Side-chain replacements in an antibody Fv against Shewanella anthranilate phosphoribosyltransferase

Target sequence, possibly a single domain of the protein: MTELILDGMTINERLFTLGLMEKFDCAIREHDREVAVSLLVKAKLTEAQASETVAVIFQNSEKYGF

Starting Fv: VH: QVQLQESGPGLVKPSETLSLTCTVSGGSISSRDYGWGWIRQPPGKGLEWIGSILYTGRTYYNPSLKSRVTISVDTSKNQFSLKMNSMTAADTAVYYCARQRLEFVGRDLPLPISYLDYWGQGTLVTVSS VL: QSALTQPPSVSGAPGQRVAISCTGSSADIFARRNVHWYQQLPRTAPKLLIYGNSERPSGVPDRFSGSQSGTSASLVITGLQPEDEADYFCQSVITHRNIWVFGTGTKVTVL

In silico complex, binder last:
């Protein structure tokens, strides 16, 4: 059920569906890389995908609205 | 280099269904870099998003129109289409198709930044008896 | 009422600076703002002008700039030219619903 619900979703849709969006946004604003990565892994990103996503966001946070 | 061209009837009777097609040339409609959208503009008014379809086949619709809109893709013809039921005079507008640029993270999972980098020329659809 | 509010019109003489605001009124688009701008010359399709708040695509002159702060985004045109007379629309996305929202539009008049 979780895989069917998340399949085809964007990262933001996954975070919202799992109730993790506010926690993720807070982790990004606090520059807490480890927490941000762990939340994306809960959203079914691989650890490599999650790490890359957080790194990209930190490199240009204004572009992504943070 | 990428070109989008709308085609379909310019005149639709009230209560009938609008069917428009957007033909994509100079690029593949199946590319994971892009989504595809429909936008309309009533004469002298602003832009209204109708809906979009991503490379995954997932569709998104304007909530105010969702009950009467269907967007689909025909990959063999490199086209995507709009069907809108129950047309009224308020639906008279120029209809545009457009390409949605996606930003990738992790190769397979986009972090969507939904902007429209190429637009078709637009086609006027008039709803009149 | 989730809309992006823009002034209906702004004007300036050639060479002057004009600014167009784009203000969100909904909490759904408030937490993260990723604002894009489109220029629509008379009787033409819109064209991408600015994306990701401030990024300029190739071919767009640097006299066009964008910024975002708080609940508002801004498009600034410096060195205003007669060919800049057009309608300008901002656009954003309600991120968790992937709903596209366009601004109300601003007509720029060159005096």
């Amino acid at each position: 059920m979780t895989e069917l619900i998340l399949d085809g979703m964007t990262i933001n849709e996954r975070l919202f569906t799992l109730g993790l969006m506010e926690k993720f946004d807070c982790a990004i604003r606090e520059h807490d890389r480890e927490v941000a990565v762990s939340l994306l892994v809960k959203a079914k990103l691989t650890e490599a995908q999650a790490s890359e996503t957080v790194a990209v966001i930190f490199q240009n946070s204004e572009k992504y609205g943070f | 280099q990428v070109q989008l061209q709308e085609s379909g009837p310019g005149l639709v009777k009230p209560s009938e269904t609008l069917s428009l097609t957007c033909t994509v040339s100079g690029g593949s409609i199946s590319s994971r870099d892009y989504g595809w959208g429909w936008i309309r503009q009533p004469p002298g008014k602003g832009l209204e998003w109708i809906g979009s379809i991503l490379y995954t086949g997932r569709t998104y619709y304007n909530p105010s129109l969702k009950s009467r809109v269907t967007i689909s893709v025909d990959t063999s013809k490199n086209q995507f289409s709009l069907k809108m039921n129950s047309m009224t005079a308020a639906d008279t507008a120029v209809y545009y198709c457009a390409r949605q640029r996606l930003e990738f993270v992790g190769r397979d999972l986009p972090l969507p930044i939904s902007y429209l980098d190429y637009w078709g020329q637009g086609t006027l659809v008039t709803v009149s008896s | 009422q989730s809309a992006l509010t823009q002034p209906p019109s702004v004007s300036g003489a050639p060479g002057q600076r004009v600014a167009i605001s784009c203000t969100g009124s909904s909490a759904d688009i408030f937490a993260r703002r990723n604002v894009h701008w489109y220029q629509q010359l008379p009787r033409t399709a819109p064209k991408l002008l600015i994306y990701g708040n401030s990024e300029r695509p190739s071919g767009v002159p640097d006299r066009f700039s964008g910024s975002q702060s708080g609940t508002s985004a801004s498009l600034v045109i410096t060195g205003l030219q007669p060919e800049d007379e057009a309608d300008y629309f901002c656009q954003s996305v309600i991120t968790h619903r992937n709903i596209w929202v366009f601004g109300t539009g601003t007509k720029v008049t060159v005096l």

The site on anthranilate phosphoribosyltransferase comprised a loop and helix spanning D7 to F16, the helical residues M21 and D25, and parts of the stretch from L45 to F66. Binder residues are prefixed VH or VL and numbered sequentially along each chain; unprefixed residues belong to the target. All structures and binding outcomes were predicted by computer rather than measured. Each variant was made from, and compared with, the best design so far, called the parent.

1. VH T56N, VH P112N and VL T95V replaced residues that grazed G8 from CDR-H2, lay against T10 from CDR-H3 and touched N12 from CDR-L3, respectively. Predicted binding improved, and all three were kept. VH N56 hydrogen-bonded to the G8 backbone, VH N112 made only faint contact, VL V95 stayed against N12, and VH R58 gained contact with M9. The new hydrogen bond may have helped, but no replacement was tested alone.

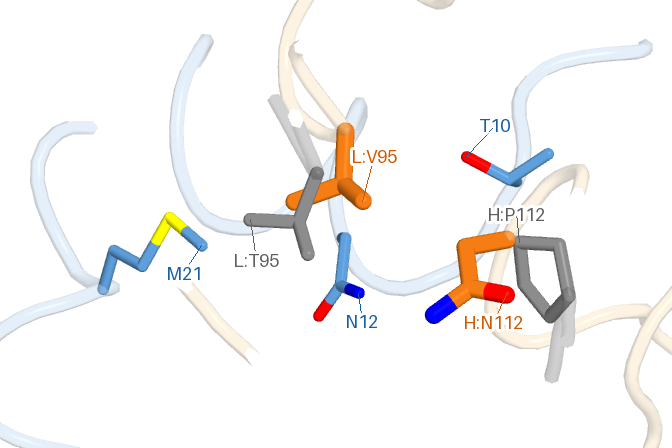
VL T95V and VH P112N beside T10, N12 and M21, with old side chains gray, new ones orange and target residues blue. Each close-up shows one of several predicted models, with close polar atoms joined by dashes; some don't hold up in repeat predictions, and the text doesn't count them.

2. VH Y60H in CDR-H2 was combined with VL R32L and VL R33N in CDR-L1. VH Y60 had hydrogen-bonded to E13, VL R32 had engaged N12, D25 and F66, and VL R33 had grazed G65. The set shifted predicted binding very unfavorably and was discarded. No reliable pose emerged, so loss of the salt bridge to D25 was only a possible cause.

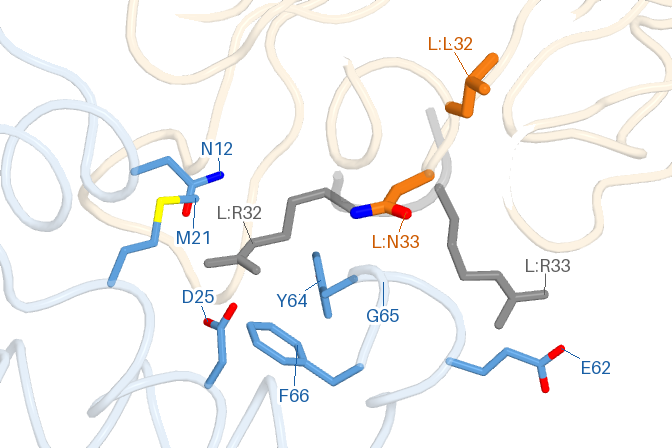
VL R32L and VL R33N, overlaid on the parent's pose, near N12, D25, G65 and F66.

3. VH Y60R replaced the ring that lay against E13 and hydrogen-bonded to it. The predicted outcome was a decline in binding, and the parent stood. Arginine formed a salt bridge with E13, but the packing there was lost, as was that of VH R58 against M9. Charge pairing apparently did not compensate.

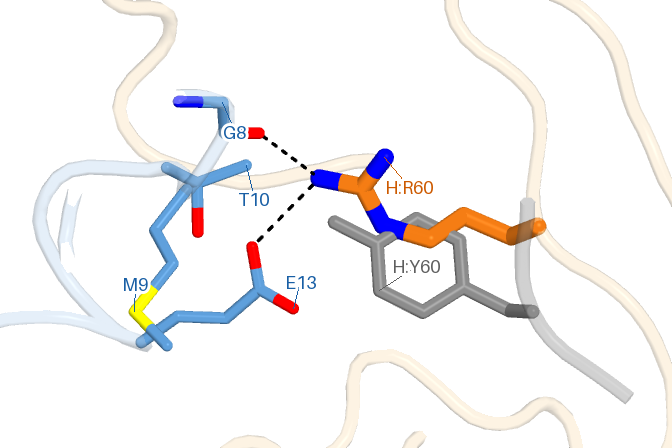
VH Y60R near G8, M9, T10 and E13.

4. VH R107G removed a CDR-H3 side chain that scarcely reached E52. As a result, computed affinity increased, and the replacement was kept. Glycine made no lasting contact, but VH L111 gained packing against F66, and VL R32 against N12. A more flexible loop may have let these residues settle closer.

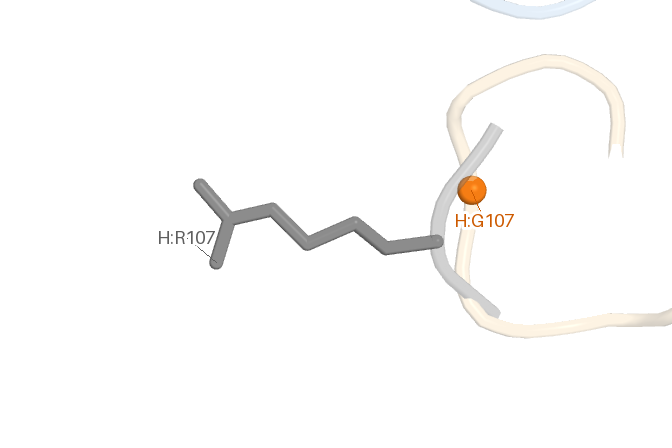
VH R107G, with no target residue near enough to show.

5. VH L111D replaced a CDR-H3 leucine that nestled among I11, N12, Y64 and F66 and hydrogen-bonded to N12 through its backbone. The modelled complex appeared far less stable, and leucine was retained. Aspartate only brushed N12, and contacts gained elsewhere did not make up the loss. This largely nonpolar pocket probably could not accommodate a charge.

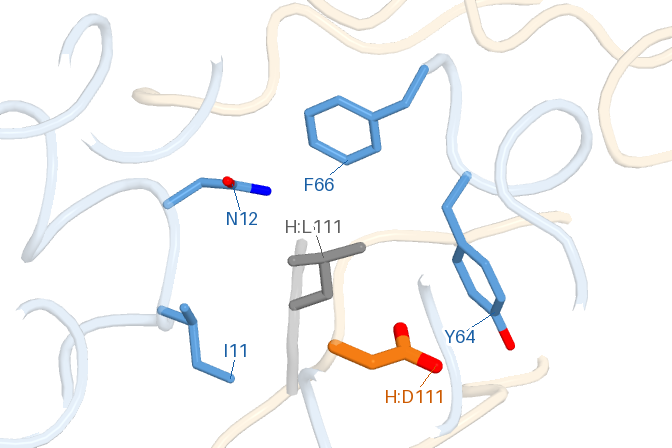
VH L111D near I11, N12, Y64 and F66.

6. VH N56H, VL R32S and VL N98K replaced hydrogen-bond partners of G8, N12 and E13, respectively, the last in CDR-L3. Versus the parent, the variant was predicted to bind far worse and was dropped. Histidine hardly reached G8, serine and lysine held no stable contact, and the pose shifted, with VL R33 taking over the D25 salt bridge. The lost polar contacts likely mattered, though their effects could not be separated.

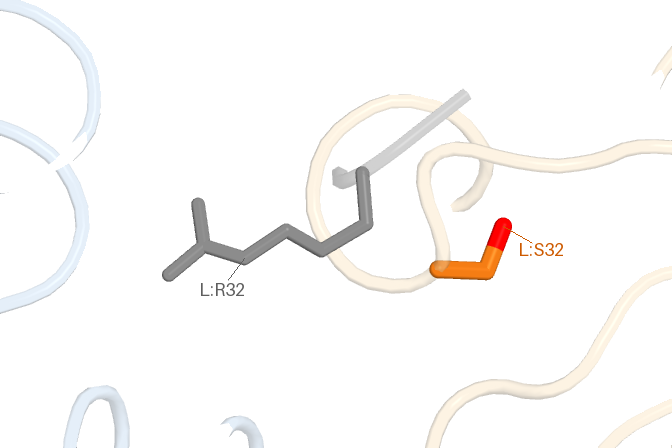
VL R32S, with the parent overlaid on the new pose and no target residue near enough to show.

7. VH F104K, VH L109E and VH N112L altered CDR-H3, where phenylalanine had grazed Y64, leucine had rested on I11, R14 and L45, and asparagine now hydrogen-bonded to N12. Predicted binding was impaired, and none was kept. VH E109 paired with R14, VH L112 met Y64, and VH K104 found no steady partner. The pose moved and hydrogen bonds to G8 and Q49 broke, which, with the lost leucine packing, may have outweighed the gains.

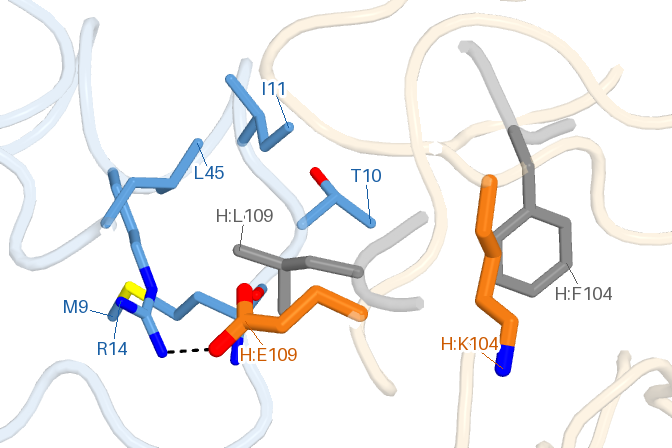
VH L109E and VH F104K, shown with I11, R14 and L45.

8. VH G106R added a long side chain where CDR-H3 skimmed E52 and V56. It left predicted binding about where it was, so glycine stayed. Arginine lay against E52, but the hydrogen bond from VH D108 to Q49 and the packing of VL R32 against N12 disappeared, perhaps cancelling the gain.

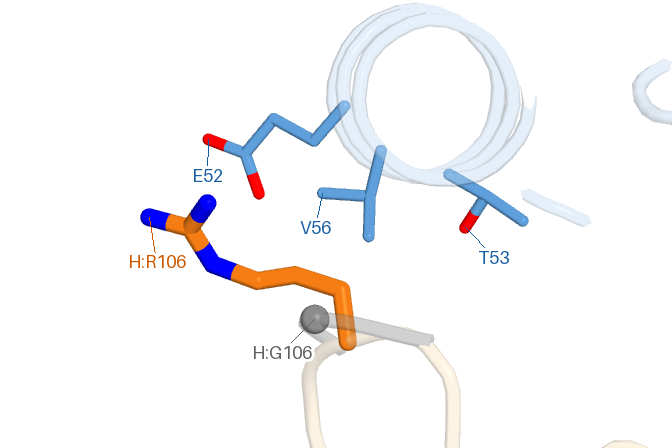
VH G106R near E52, T53 and V56.

9. VL R32K replaced the arginine that hydrogen-bonded to N12, leaned on N12 and F66, and paired with D25. The computed outcome was essentially no change in binding, and arginine was retained. Lysine kept only the salt bridge, suggesting that positive charge was this position's main contribution.

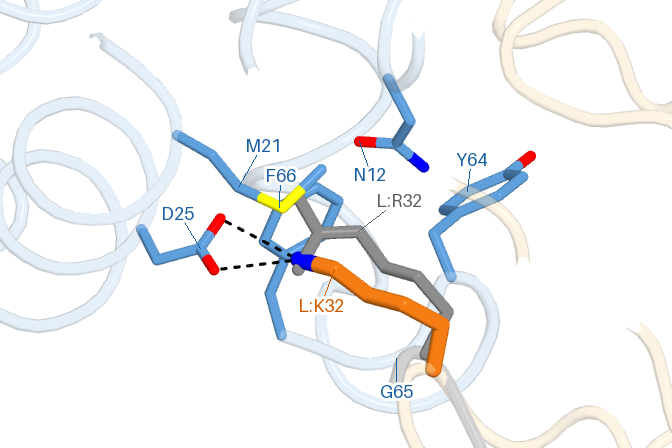
VL R32K near N12, D25 and F66.

10. VL W100T shrank a CDR-L3 residue that had no persistent target contact. Predicted affinity increased, and the variant became the parent. Threonine made no such contact either. VL H96 gained packing against M21, while VH L111 and VL R32 lost some of theirs, so the contacts did not explain the improvement.

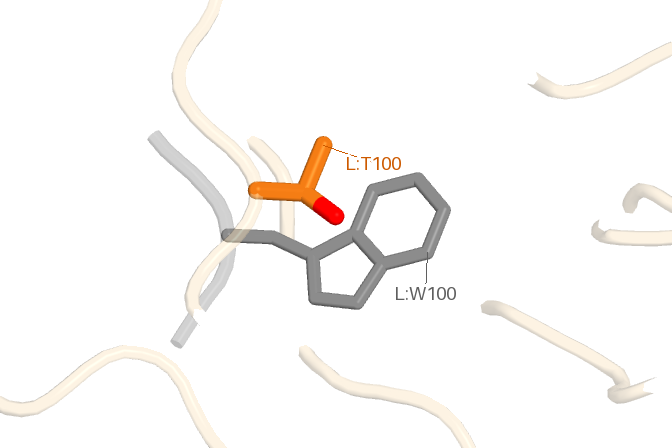
VL W100T, with no target residue near enough to show.

11. VH E103L replaced a CDR-H3 glutamate lying against Y64. Carrying leucine, the modelled complex appeared more stable, and the replacement was carried forward. The Y64 contact persisted, and VH L111 regained its packing against N12. A moderately sized nonpolar side chain probably suited the aromatic ring better than a carboxylate did.

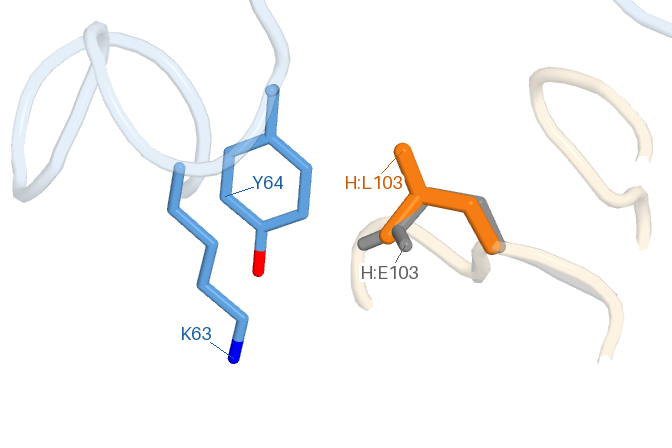
VH E103L near K63 and Y64.

12. VH L109D replaced the leucine resting on I11, R14 and L45. Versus the parent, the variant was predicted to bind worse and was set aside. Aspartate still touched I11 and formed a salt bridge with R14, but lost L45. As with glutamate in variant 7, an ion pair seemed a poor exchange for nonpolar packing.

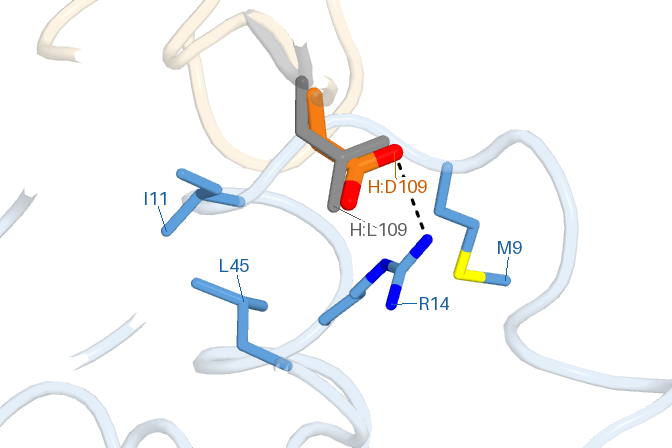
VH L109D near M9, I11, R14 and L45.

13. VH Y60H, this time alone, replaced the tyrosine that touched and hydrogen-bonded to E13. Predicted binding was preserved, and the parent stood. Histidine made both interactions, so either polar ring apparently sufficed. This pointed to the VL replacements as the likelier trouble in variant 2, although the parent had since changed.

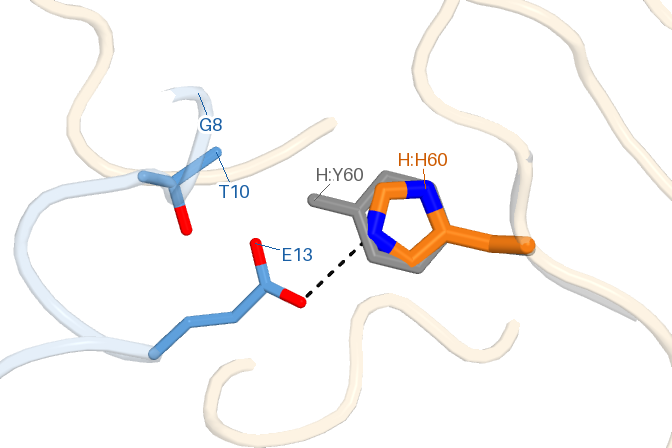
VH Y60H near G8, T10 and E13.

14. VL N98A removed an amide that by now hydrogen-bonded to both T10 and E13. It shifted computed binding unfavorably and was not kept. Alanine merely touched E13, and the VH L111 backbone lost its bond to T10. The amide probably supported a small polar network that a methyl group could not.

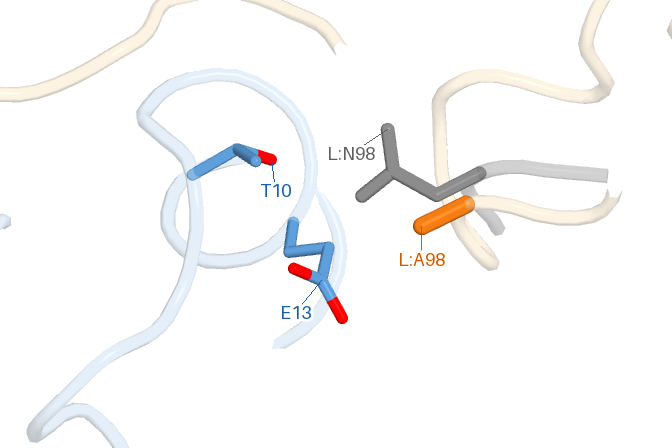
VL N98A near T10 and E13.

15. VH G106K, VH L109F and VH P110L were made together in CDR-H3. Glycine had skimmed E52 and V56, leucine had covered I11, R14 and L45, and proline had shared a backbone hydrogen bond with I11. The predicted outcome was a large decline in binding, and the set was discarded. Lysine met E52, phenylalanine traded R14 for Q49, and VH L110 kept the backbone bond while touching T10. VH N56 lost its bond to G8, which VH R58 took up on leaving M9. Added bulk may have disturbed the fit, but no single replacement could be blamed.

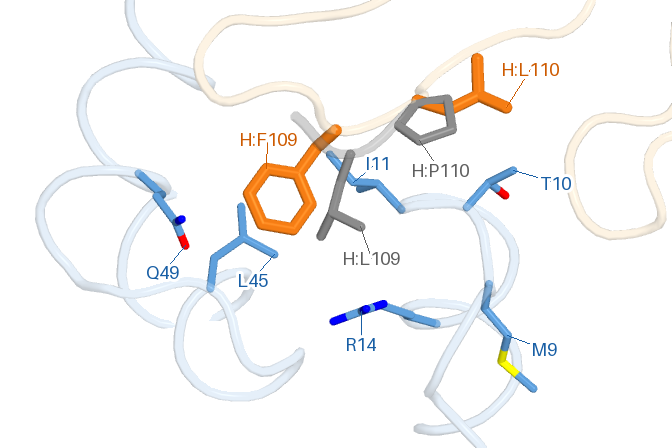
VH L109F and VH P110L near T10, I11, R14, L45 and Q49.

16. VH L103Y replaced the leucine lying against Y64. As a result, predicted affinity decreased, and leucine stayed. Tyrosine also contacted Y64, and VL R33 gained contact with G65, but VL N34 lost its hydrogen bond to the K63 backbone. The larger ring may have nudged this end of the target.

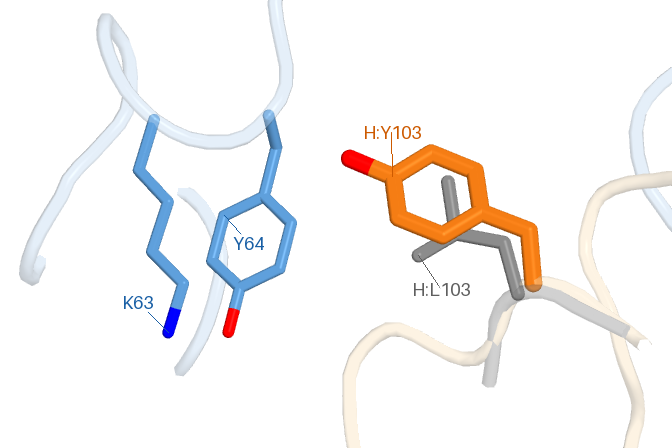
VH L103Y near K63 and Y64.

The best design was variant 11, which was predicted to bind far better than the starting Fv and had a confidently modelled interface. It carried VH T56N, VH E103L, VH R107G, VH P112N, VL T95V and VL W100T.

Final Fv: VH: QVQLQESGPGLVKPSETLSLTCTVSGGSISSRDYGWGWIRQPPGKGLEWIGSILYNGRTYYNPSLKSRVTISVDTSKNQFSLKMNSMTAADTAVYYCARQRLLFVGGDLPLNISYLDYWGQGTLVTVSS VL: QSALTQPPSVSGAPGQRVAISCTGSSADIFARRNVHWYQQLPRTAPKLLIYGNSERPSGVPDRFSGSQSGTSASLVITGLQPEDEADYFCQSVIVHRNITVFGTGTKVTVL

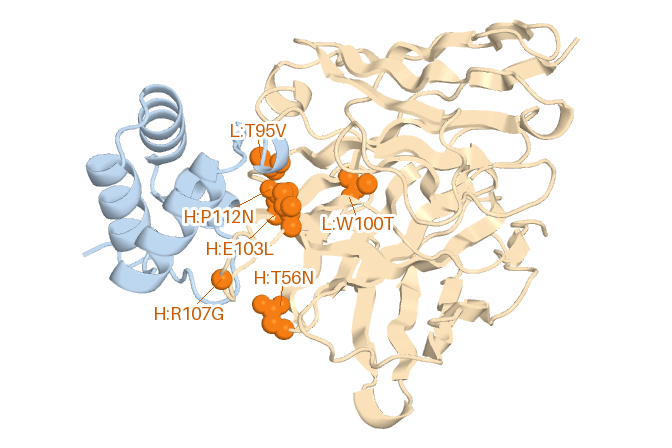
The whole final complex, with the target pale blue, the binder pale orange and side chains that differ from the start as orange spheres.

Against this target, the predictions favored a nonpolar CDR-H3 core: VH L111 against I11 and Y64, VH L109 across I11, R14 and L45, and VH L103 on Y64. VH V105, never varied, covered T53, V56, I57 and Y64, while the loop's backbone hydrogen-bonded to T10, I11 and N12. Around that core they favored arginine or lysine at VL 32 for D25, tyrosine or histidine at VH 60 for E13, and asparagine at VL 98 for T10 and E13. Asparagines at VH 56 and VH 112 bonded to G8 and N12, but were favored only as a set with VL V95. Smaller residues did better at VH 107 and VL 100, where there was little direct contact. The changes to avoid, by these predictions, were acids at VH 109 or VH 111, arginine at VH 60, tyrosine at VH 103, alanine at VL 98, and combinations that removed the charge at VL 32 or added bulk around VH 109.